# Recognition of a Sugar-Phosphate Guanylyltransferase by a Nanobody

The target is a bacterial D-glycero-alpha-D-manno-heptose 1-phosphate guanylyltransferase, an enzyme that converts a sugar phosphate into a nucleotide sugar.

Target sequence, possibly one domain of the enzyme: MKAMVLCAGFGTRLGALTRETPKPMLPLAGRPVLDYVLRHLARHGFDDIVVNLHFRPEMIRDYCGDGSRFGVNLTYSYEIEPLGTAGAVRAAADHFRGGSFLVQYGDVLTAHDFGALRAAHAERGALATILTHRRARSNSVVVVGADERVERFLERPTEEERRGVDSDRVFSGVLLAEPEVLDLIPPTGPRDFPRDVFPAVVGAGRLYAHPLNGYRCAIDSPERLAAAEAAVRDGLVG

Starting nanobody: QVQLVETGGGLVQPGGSLRLSCTASGFTLSGLDMTWYRQAPGKQRELVAVISKNGGITNYTDSVRGRFTISRDNTKNMVYLQMNSLKPEDTAVYYCNVWGGDSWGQGTQVTVSS

The predicted pose of the binder on its target:
């Protein structure tokens, strides 16, 4: 099965840690974050993977090679200009037109059973299924209705948009999608899934949520990096 | 004996088109991500286009996106750059290379005269 791992983001919130190192290449217990991401995908049958690159692409390419060390096939998409999360998928659209595909943010570490994600996606006939977790006080909110169908996706909502919203569900940086989603990505400019794509999938009535079970961390601060290292050492992920 | 040869440059009016070709001798381009760079007089060499090893993924700098198209034919050991809607600022020597490669051919001159 096909996947895209998103590795073109800047790690500006990590300061000096990412001045010379792409965020997916930061070490956790002696291996880069991306190593854990790729091995988890391989264990769940995602063995045909596109990795997009922008900052210090040689560090990722030289470590990961053709993907054979992980039991996968890697294709690289070097973004001369950053395209955003959905823009990256648009650039590789021909790779993903043949069937369902997974998109994972390259700085998101999880132990979630992606087999369960696939089963939920197929059972509902979803156009896209997003992995969600619970977090109080977030700038992004997933409002879920009957049978996990997403009724609203609110990215940085206004006060009026927040009125009456009672949800602590947040997008976890993993989605499973059908090829028809490719046609919902605006054709030009940098694009992101939360802002530019998920609202259209909600409008089609075919965006579903799937609750996270198990470990998850986005590596976006020194504190979260340290916590992720501890989680690896404790066997919660890896 | 290993070299990259660029051809297809020339003098063209603004709005015109050129197709550049890149061939390798002494090695096979199949399995390699390939690039086009350009270097204008007095400027640093800049990357303008990238194509994945199987041709399925292409990326461009913003100044050429929508006007230039990189493509490849692995059976002919060739990489191409189709350049449309050419502007005077596209004037440069154009080079192909393996992504991450440090060996350069002679390049091919593109001149867009106003």

The site centers on a target strand running from N73 to Y78 and the following loop, which carries E79, I80 and E81. Helices flank it, presenting P57 and R61 on one side and A91, A92, D94 and H95 on the other. The nanobody meets this surface with CDR2, nearby framework residues and W99 of CDR3.

All structures and effects on binding described here are computed, and none has been tested by experiment. Residues are numbered sequentially along each chain, without an antibody numbering scheme. Each candidate is built on, and compared with, the best design so far, called the template.

## 1. G56E

Binder G56, in CDR2, only grazes target A91 and D94. Our model suggests that G56E enhances recognition of the target. The glutamate forms a hydrogen bond to target H95, so the gain probably comes from reaching a helix that glycine, with no side chain, can hardly engage. This candidate becomes the template.

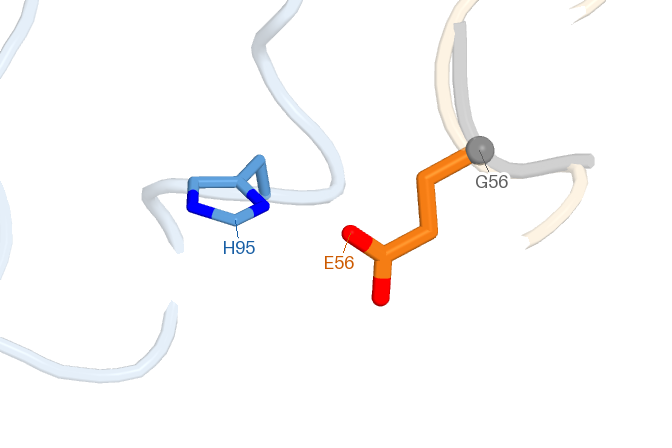
G56E beside target H95, with the old residue in gray, the new side chain in orange and the target in blue. Each close-up shows one of several predicted models, with close polar atoms joined by dashes; the text goes by what most predictions agree on, which may be fewer bonds.

## 2. I57V

Binder I57, also in CDR2, rests against target V50, T75, S77 and A92. Shortening it to valine brings a large predicted loss in affinity. No reliable bound arrangement emerges. Valine keeps the branching and lacks just one carbon, which suggests that the full reach of isoleucine matters between strand and helix. The template keeps I57.

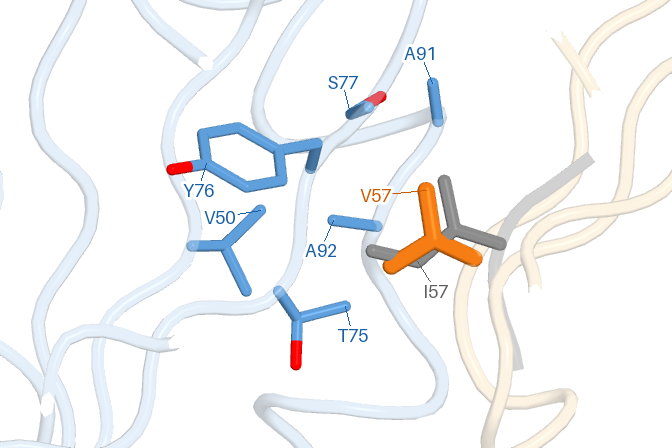
I57V among target V50, T75, S77 and A92.

## 3. I57F and N59S

This candidate enlarges binder I57 and shortens N59, a CDR2 residue that hydrogen-bonds to target S77 and the Y78 backbone while lying against Y78. With both mutations, the binder is expected to bind far less readily. The model cannot place it with confidence. Phenylalanine may crowd the space, and serine may fall short of the strand, but their effects cannot be separated. Neither is kept.

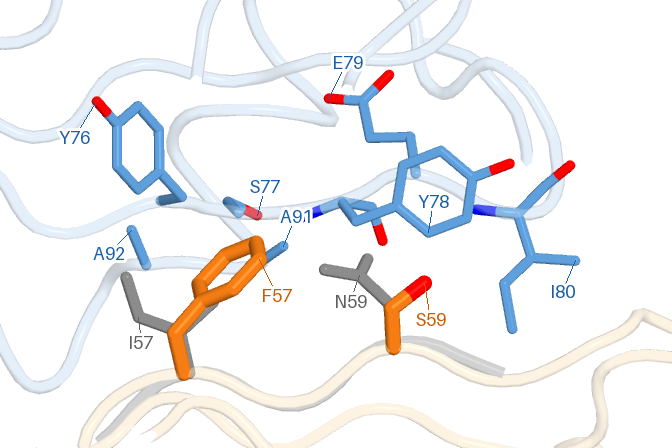
I57F and N59S laid onto the template's pose, near target S77, Y78 and A92.

## 4. I57A

Alanine replaces the binder isoleucine that sits on target V50, T75, S77 and A92. For the I57A variant, predicted binding deteriorates sharply. Again there is no dependable pose. A lone methyl group would give up most of the nonpolar contact, consistent with the valine result, and the template stands.

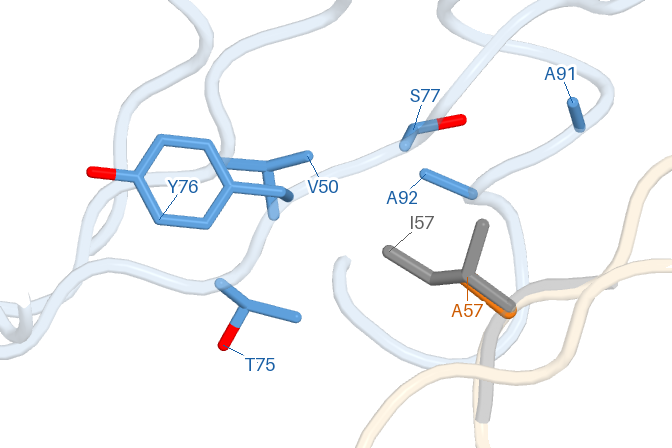
I57A superposed on the template's pose, facing target V50, T75, S77 and A92.

## 5. K53L

Binder K53, in CDR2, makes a hydrogen bond to the backbone of target L74. In the model, K53L severely impairs binding. The complex no longer settles into a trustworthy arrangement. Leucine has neither the length nor the amino group of lysine, so the likely cost is a polar anchor on the strand. K53 stays.

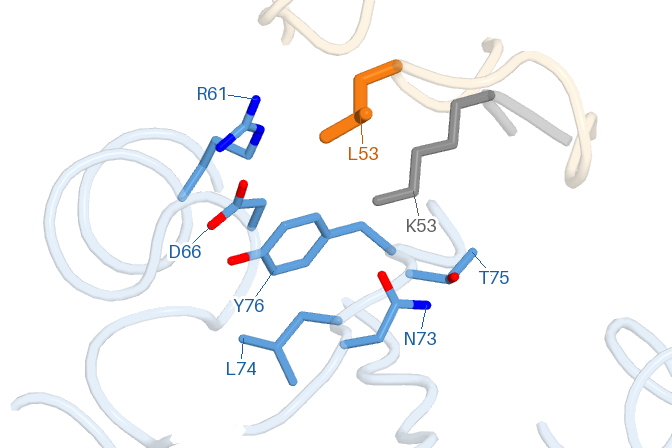
K53L near target N73, L74 and T75.

## 6. N59Y

Tyrosine replaces binder N59, whose amide bonds to target S77 and the Y78 backbone. The computed effect of N59Y is strongly unfavorable. No convincing complex is found. Although tyrosine can form hydrogen bonds, its hydroxyl lies beyond a bulky ring and probably cannot reproduce the close fit of asparagine. The template is unchanged.

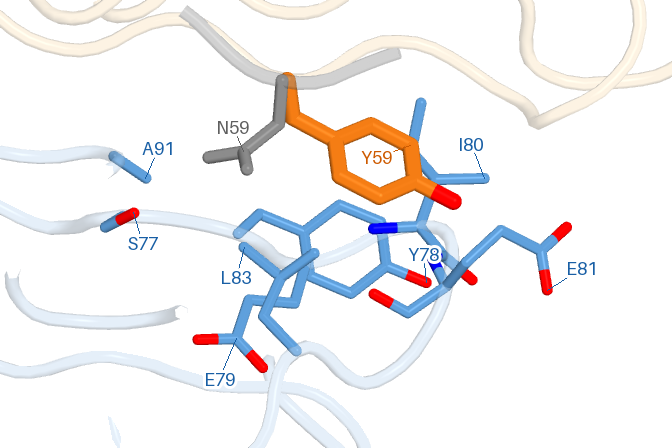
N59Y laid onto the template's pose, alongside target S77, Y78 and E79.

## 7. W99Y

Binder W99, in CDR3, covers target L53, P57, R61, Y76 and Y78, and its backbone hydrogen-bonds to R61. Our model suggests that W99Y leaves recognition about the same. Tyrosine retains the packing against R61 and Y78 but loses the other contacts, including the hydrogen bond. The retained pair may be the part of this patch that matters most. With no clear gain, the template keeps tryptophan.

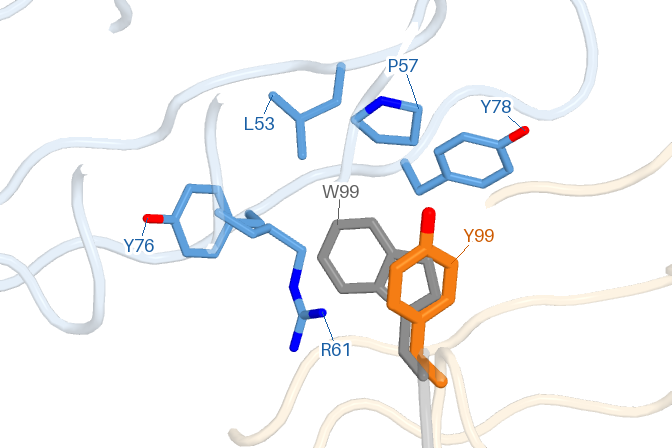
W99Y against target P57, R61, Y76 and Y78.

## 8. S52W

Binder S52, in CDR2, makes only glancing contact with target T75 and Y76. The S52W variant shows a steep drop in predicted affinity. Its position on the target becomes uncertain. Light contact need not mean spare room, and an indole here may push the loop away from the strand. S52 is retained.

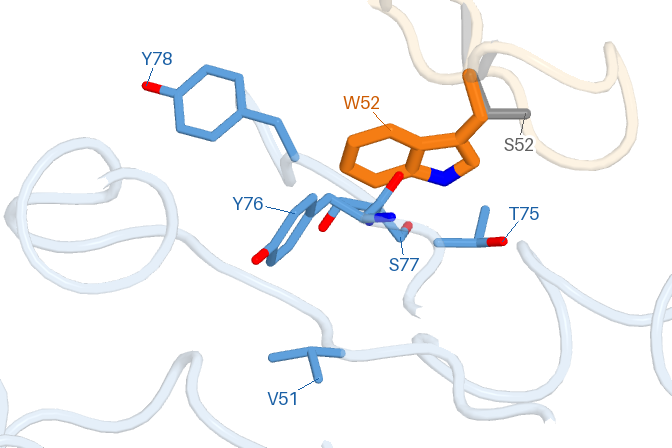
S52W placed on the template's pose, next to target T75, Y76 and S77.

## 9. D33S and V50I

Binder D33, in CDR1, brushes target Y76, while binder V50, in CDR2, lies against target Y78 and I80. Carrying D33S and V50I, the binder is predicted to bind much less readily. No well-defined pose results. The added carbon could overfill a snug contact, or the lost carboxylate could matter more than its light contact implies. The candidate cannot distinguish these possibilities and is set aside.

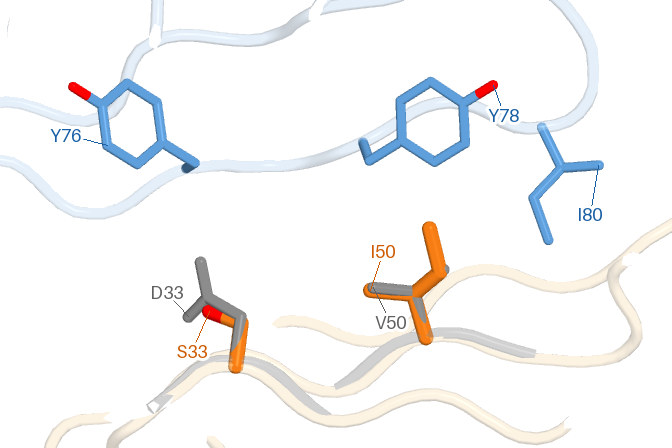
D33S and V50I laid onto the template's pose, opposite target Y76, Y78 and I80.

## 10. N54A

Binder N54, in CDR2, lightly touches target T75 and H95. For the N54A variant, binding probably deteriorates. Alanine makes no persistent contact with the target. The asparagine may offer weak polar interactions or help shape the CDR2 turn, and it remains in the template.

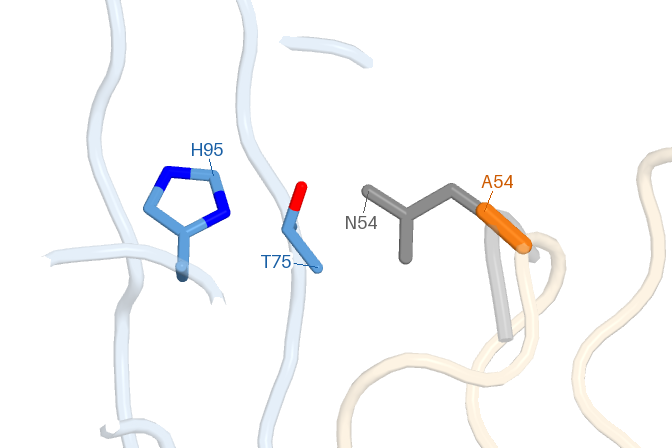
N54A near target T75 and H95.

## 11. D33S and W99F

Serine replaces binder D33, at the edge of target Y76, and phenylalanine replaces binder W99, which spans the patch around target R61 and Y78. Together they greatly impair modeled binding. The binder finds no reliable placement. Since tyrosine is tolerated at 99 and D33S also appears in candidate 9, suspicion falls on D33S. Neither mutation is tested alone, however, and phenylalanine lacks the polar group of the other two rings. Both are dropped.

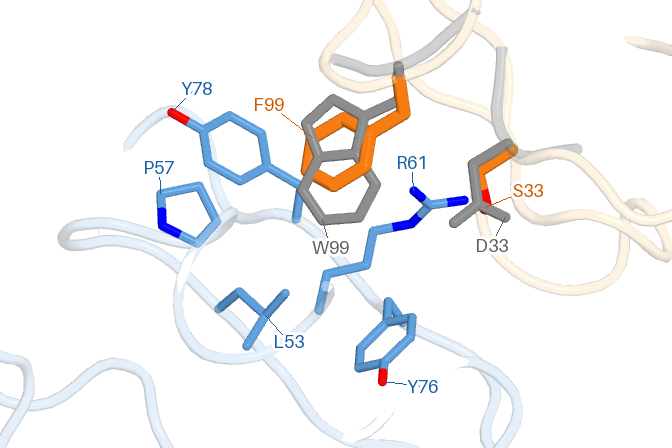
D33S and W99F near target R61, Y76 and Y78.

## 12. T58P

Binder T58 lies between I57 and N59 in CDR2 and just reaches target A91. The predicted effect of T58P is favorable. Proline touches A91 just as lightly, so the contacts do not explain the gain. Its ring restricts the backbone and may hold the two neighbors in a shape suited to binding. This candidate, carrying E56 and P58, becomes the template.

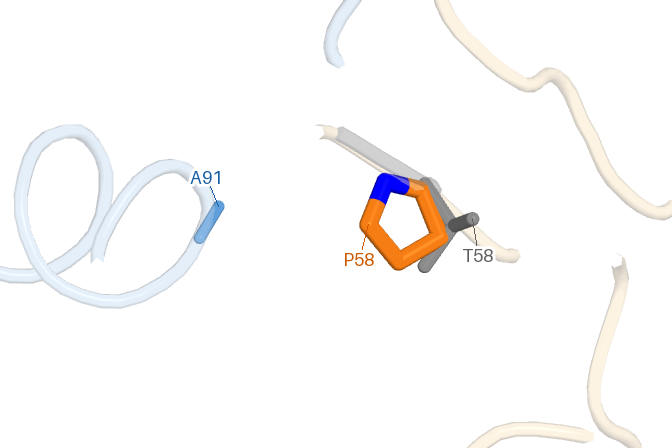
T58P beside target A91.

## 13. I57S

In the new template, binder I57 packs against target V50, S77 and A92. Our model suggests that I57S strongly hinders recognition. No credible bound pose remains. Serine is both short and polar, and like valine and alanine it probably leaves the space underfilled. Isoleucine stays.

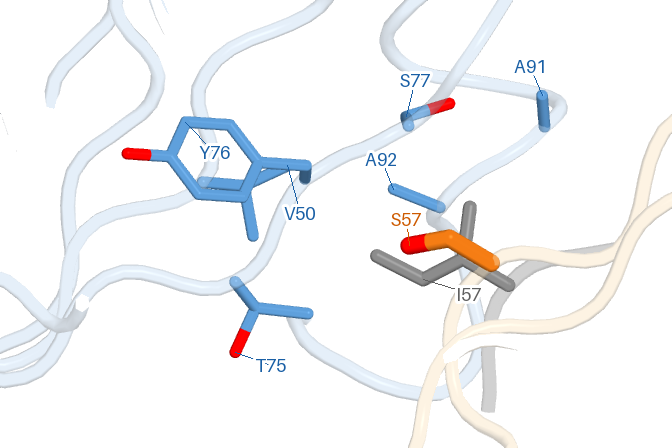
I57S superposed on the template's pose, facing target V50, S77 and A92.

## 14. K53R and I57V

Arginine replaces binder K53, which bonds to the target L74 backbone, and valine replaces binder I57, which contacts target V50, S77 and A92. The pair gives a large loss in computed affinity. The model yields no secure arrangement. I57V alone has a similar effect in candidate 2, so it could account for this result. Arginine does not rescue it, but its own effect is unknown. The template is retained.

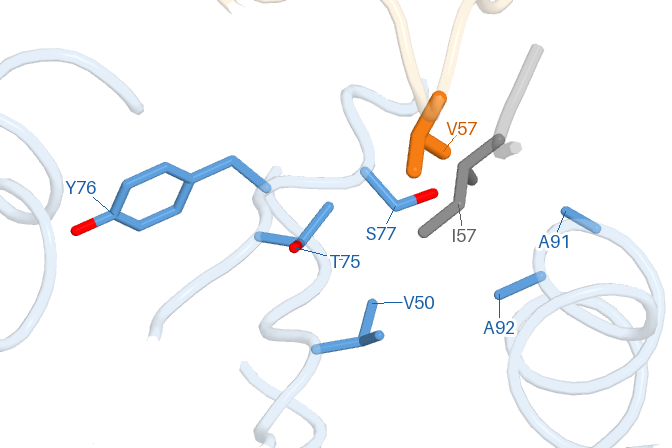
The I57V mutation of this candidate, among target V50, S77 and A92.

## 15. E56L and G101D

Binder E56 hydrogen-bonds to target H95, whereas binder G101, in CDR3, has no lasting target contact. With E56L and G101D, the binder is expected to bind more readily. L56 packs against target D94, and D101 still makes no steady contact. Target H95 gains new partners, a hydrogen bond from binder N54 and packing from binder I57.

Glutamate and leucine both extend to this helix, so reach may matter more than charge at 56. Leucine also removes a negative charge near D94. An indirect contribution from G101D cannot be excluded, and both mutations are carried forward.

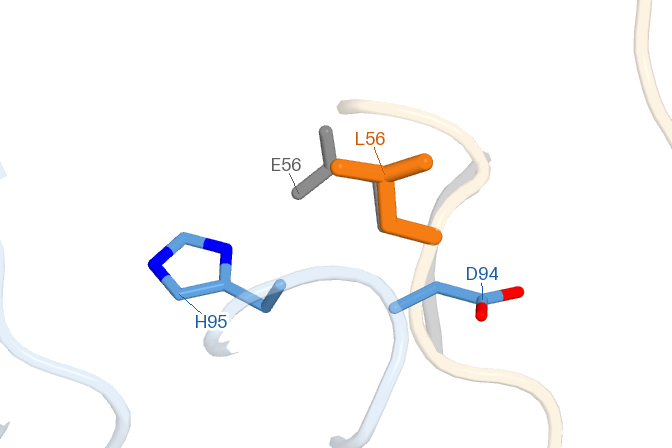
E56L beside target D94 and H95.

## The resulting design

Candidate 15 is the best design overall. It differs from the start by G56L, T58P and G101D, is predicted to bind far better, and has a confidently modeled interface.

Final nanobody: QVQLVETGGGLVQPGGSLRLSCTASGFTLSGLDMTWYRQAPGKQRELVAVISKNGLIPNYTDSVRGRFTISRDNTKNMVYLQMNSLKPEDTAVYYCNVWGDDSWGQGTQVTVSS

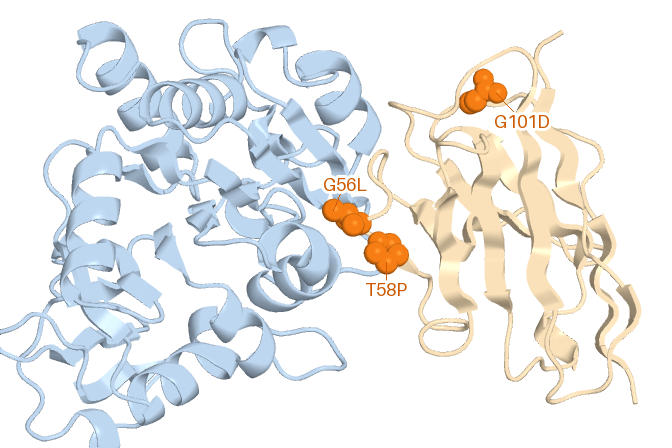
The whole final complex, with the target in pale blue, the binder in pale orange and the side chains that differ from the start as orange spheres.

## What the target asks of a binder

The predictions favor a CDR2 closely fitted to the target strand. Binder K53 supplies a long hydrogen-bond donor for target N73 and the L74 backbone, and binder N59 a compact amide for S77 and the Y78 backbone. Between them, position 57 favors isoleucine, seated against target V50, S77, A92 and H95.

Toward the D94–H95 helix, the models favor asparagine at binder 54, a side chain with reach at 56, and proline at 58. Binder 99 accepts tryptophan or tyrosine over target R61 and Y78. Binder L47 and V50 provide nonpolar cover for target Y78 and I80, while T61 hydrogen-bonds to E81. Binder D62 sits close to the like charge of E81, and no candidate tests that pairing.

The predictions argue against smaller residues at binder 57, leucine at 53, alanine at 54, and large rings at 52 or 59. D33S, V50I, K53R, I57F, N59S and W99F appear only in unfavorable combinations, so they warrant caution, although their individual effects remain unresolved.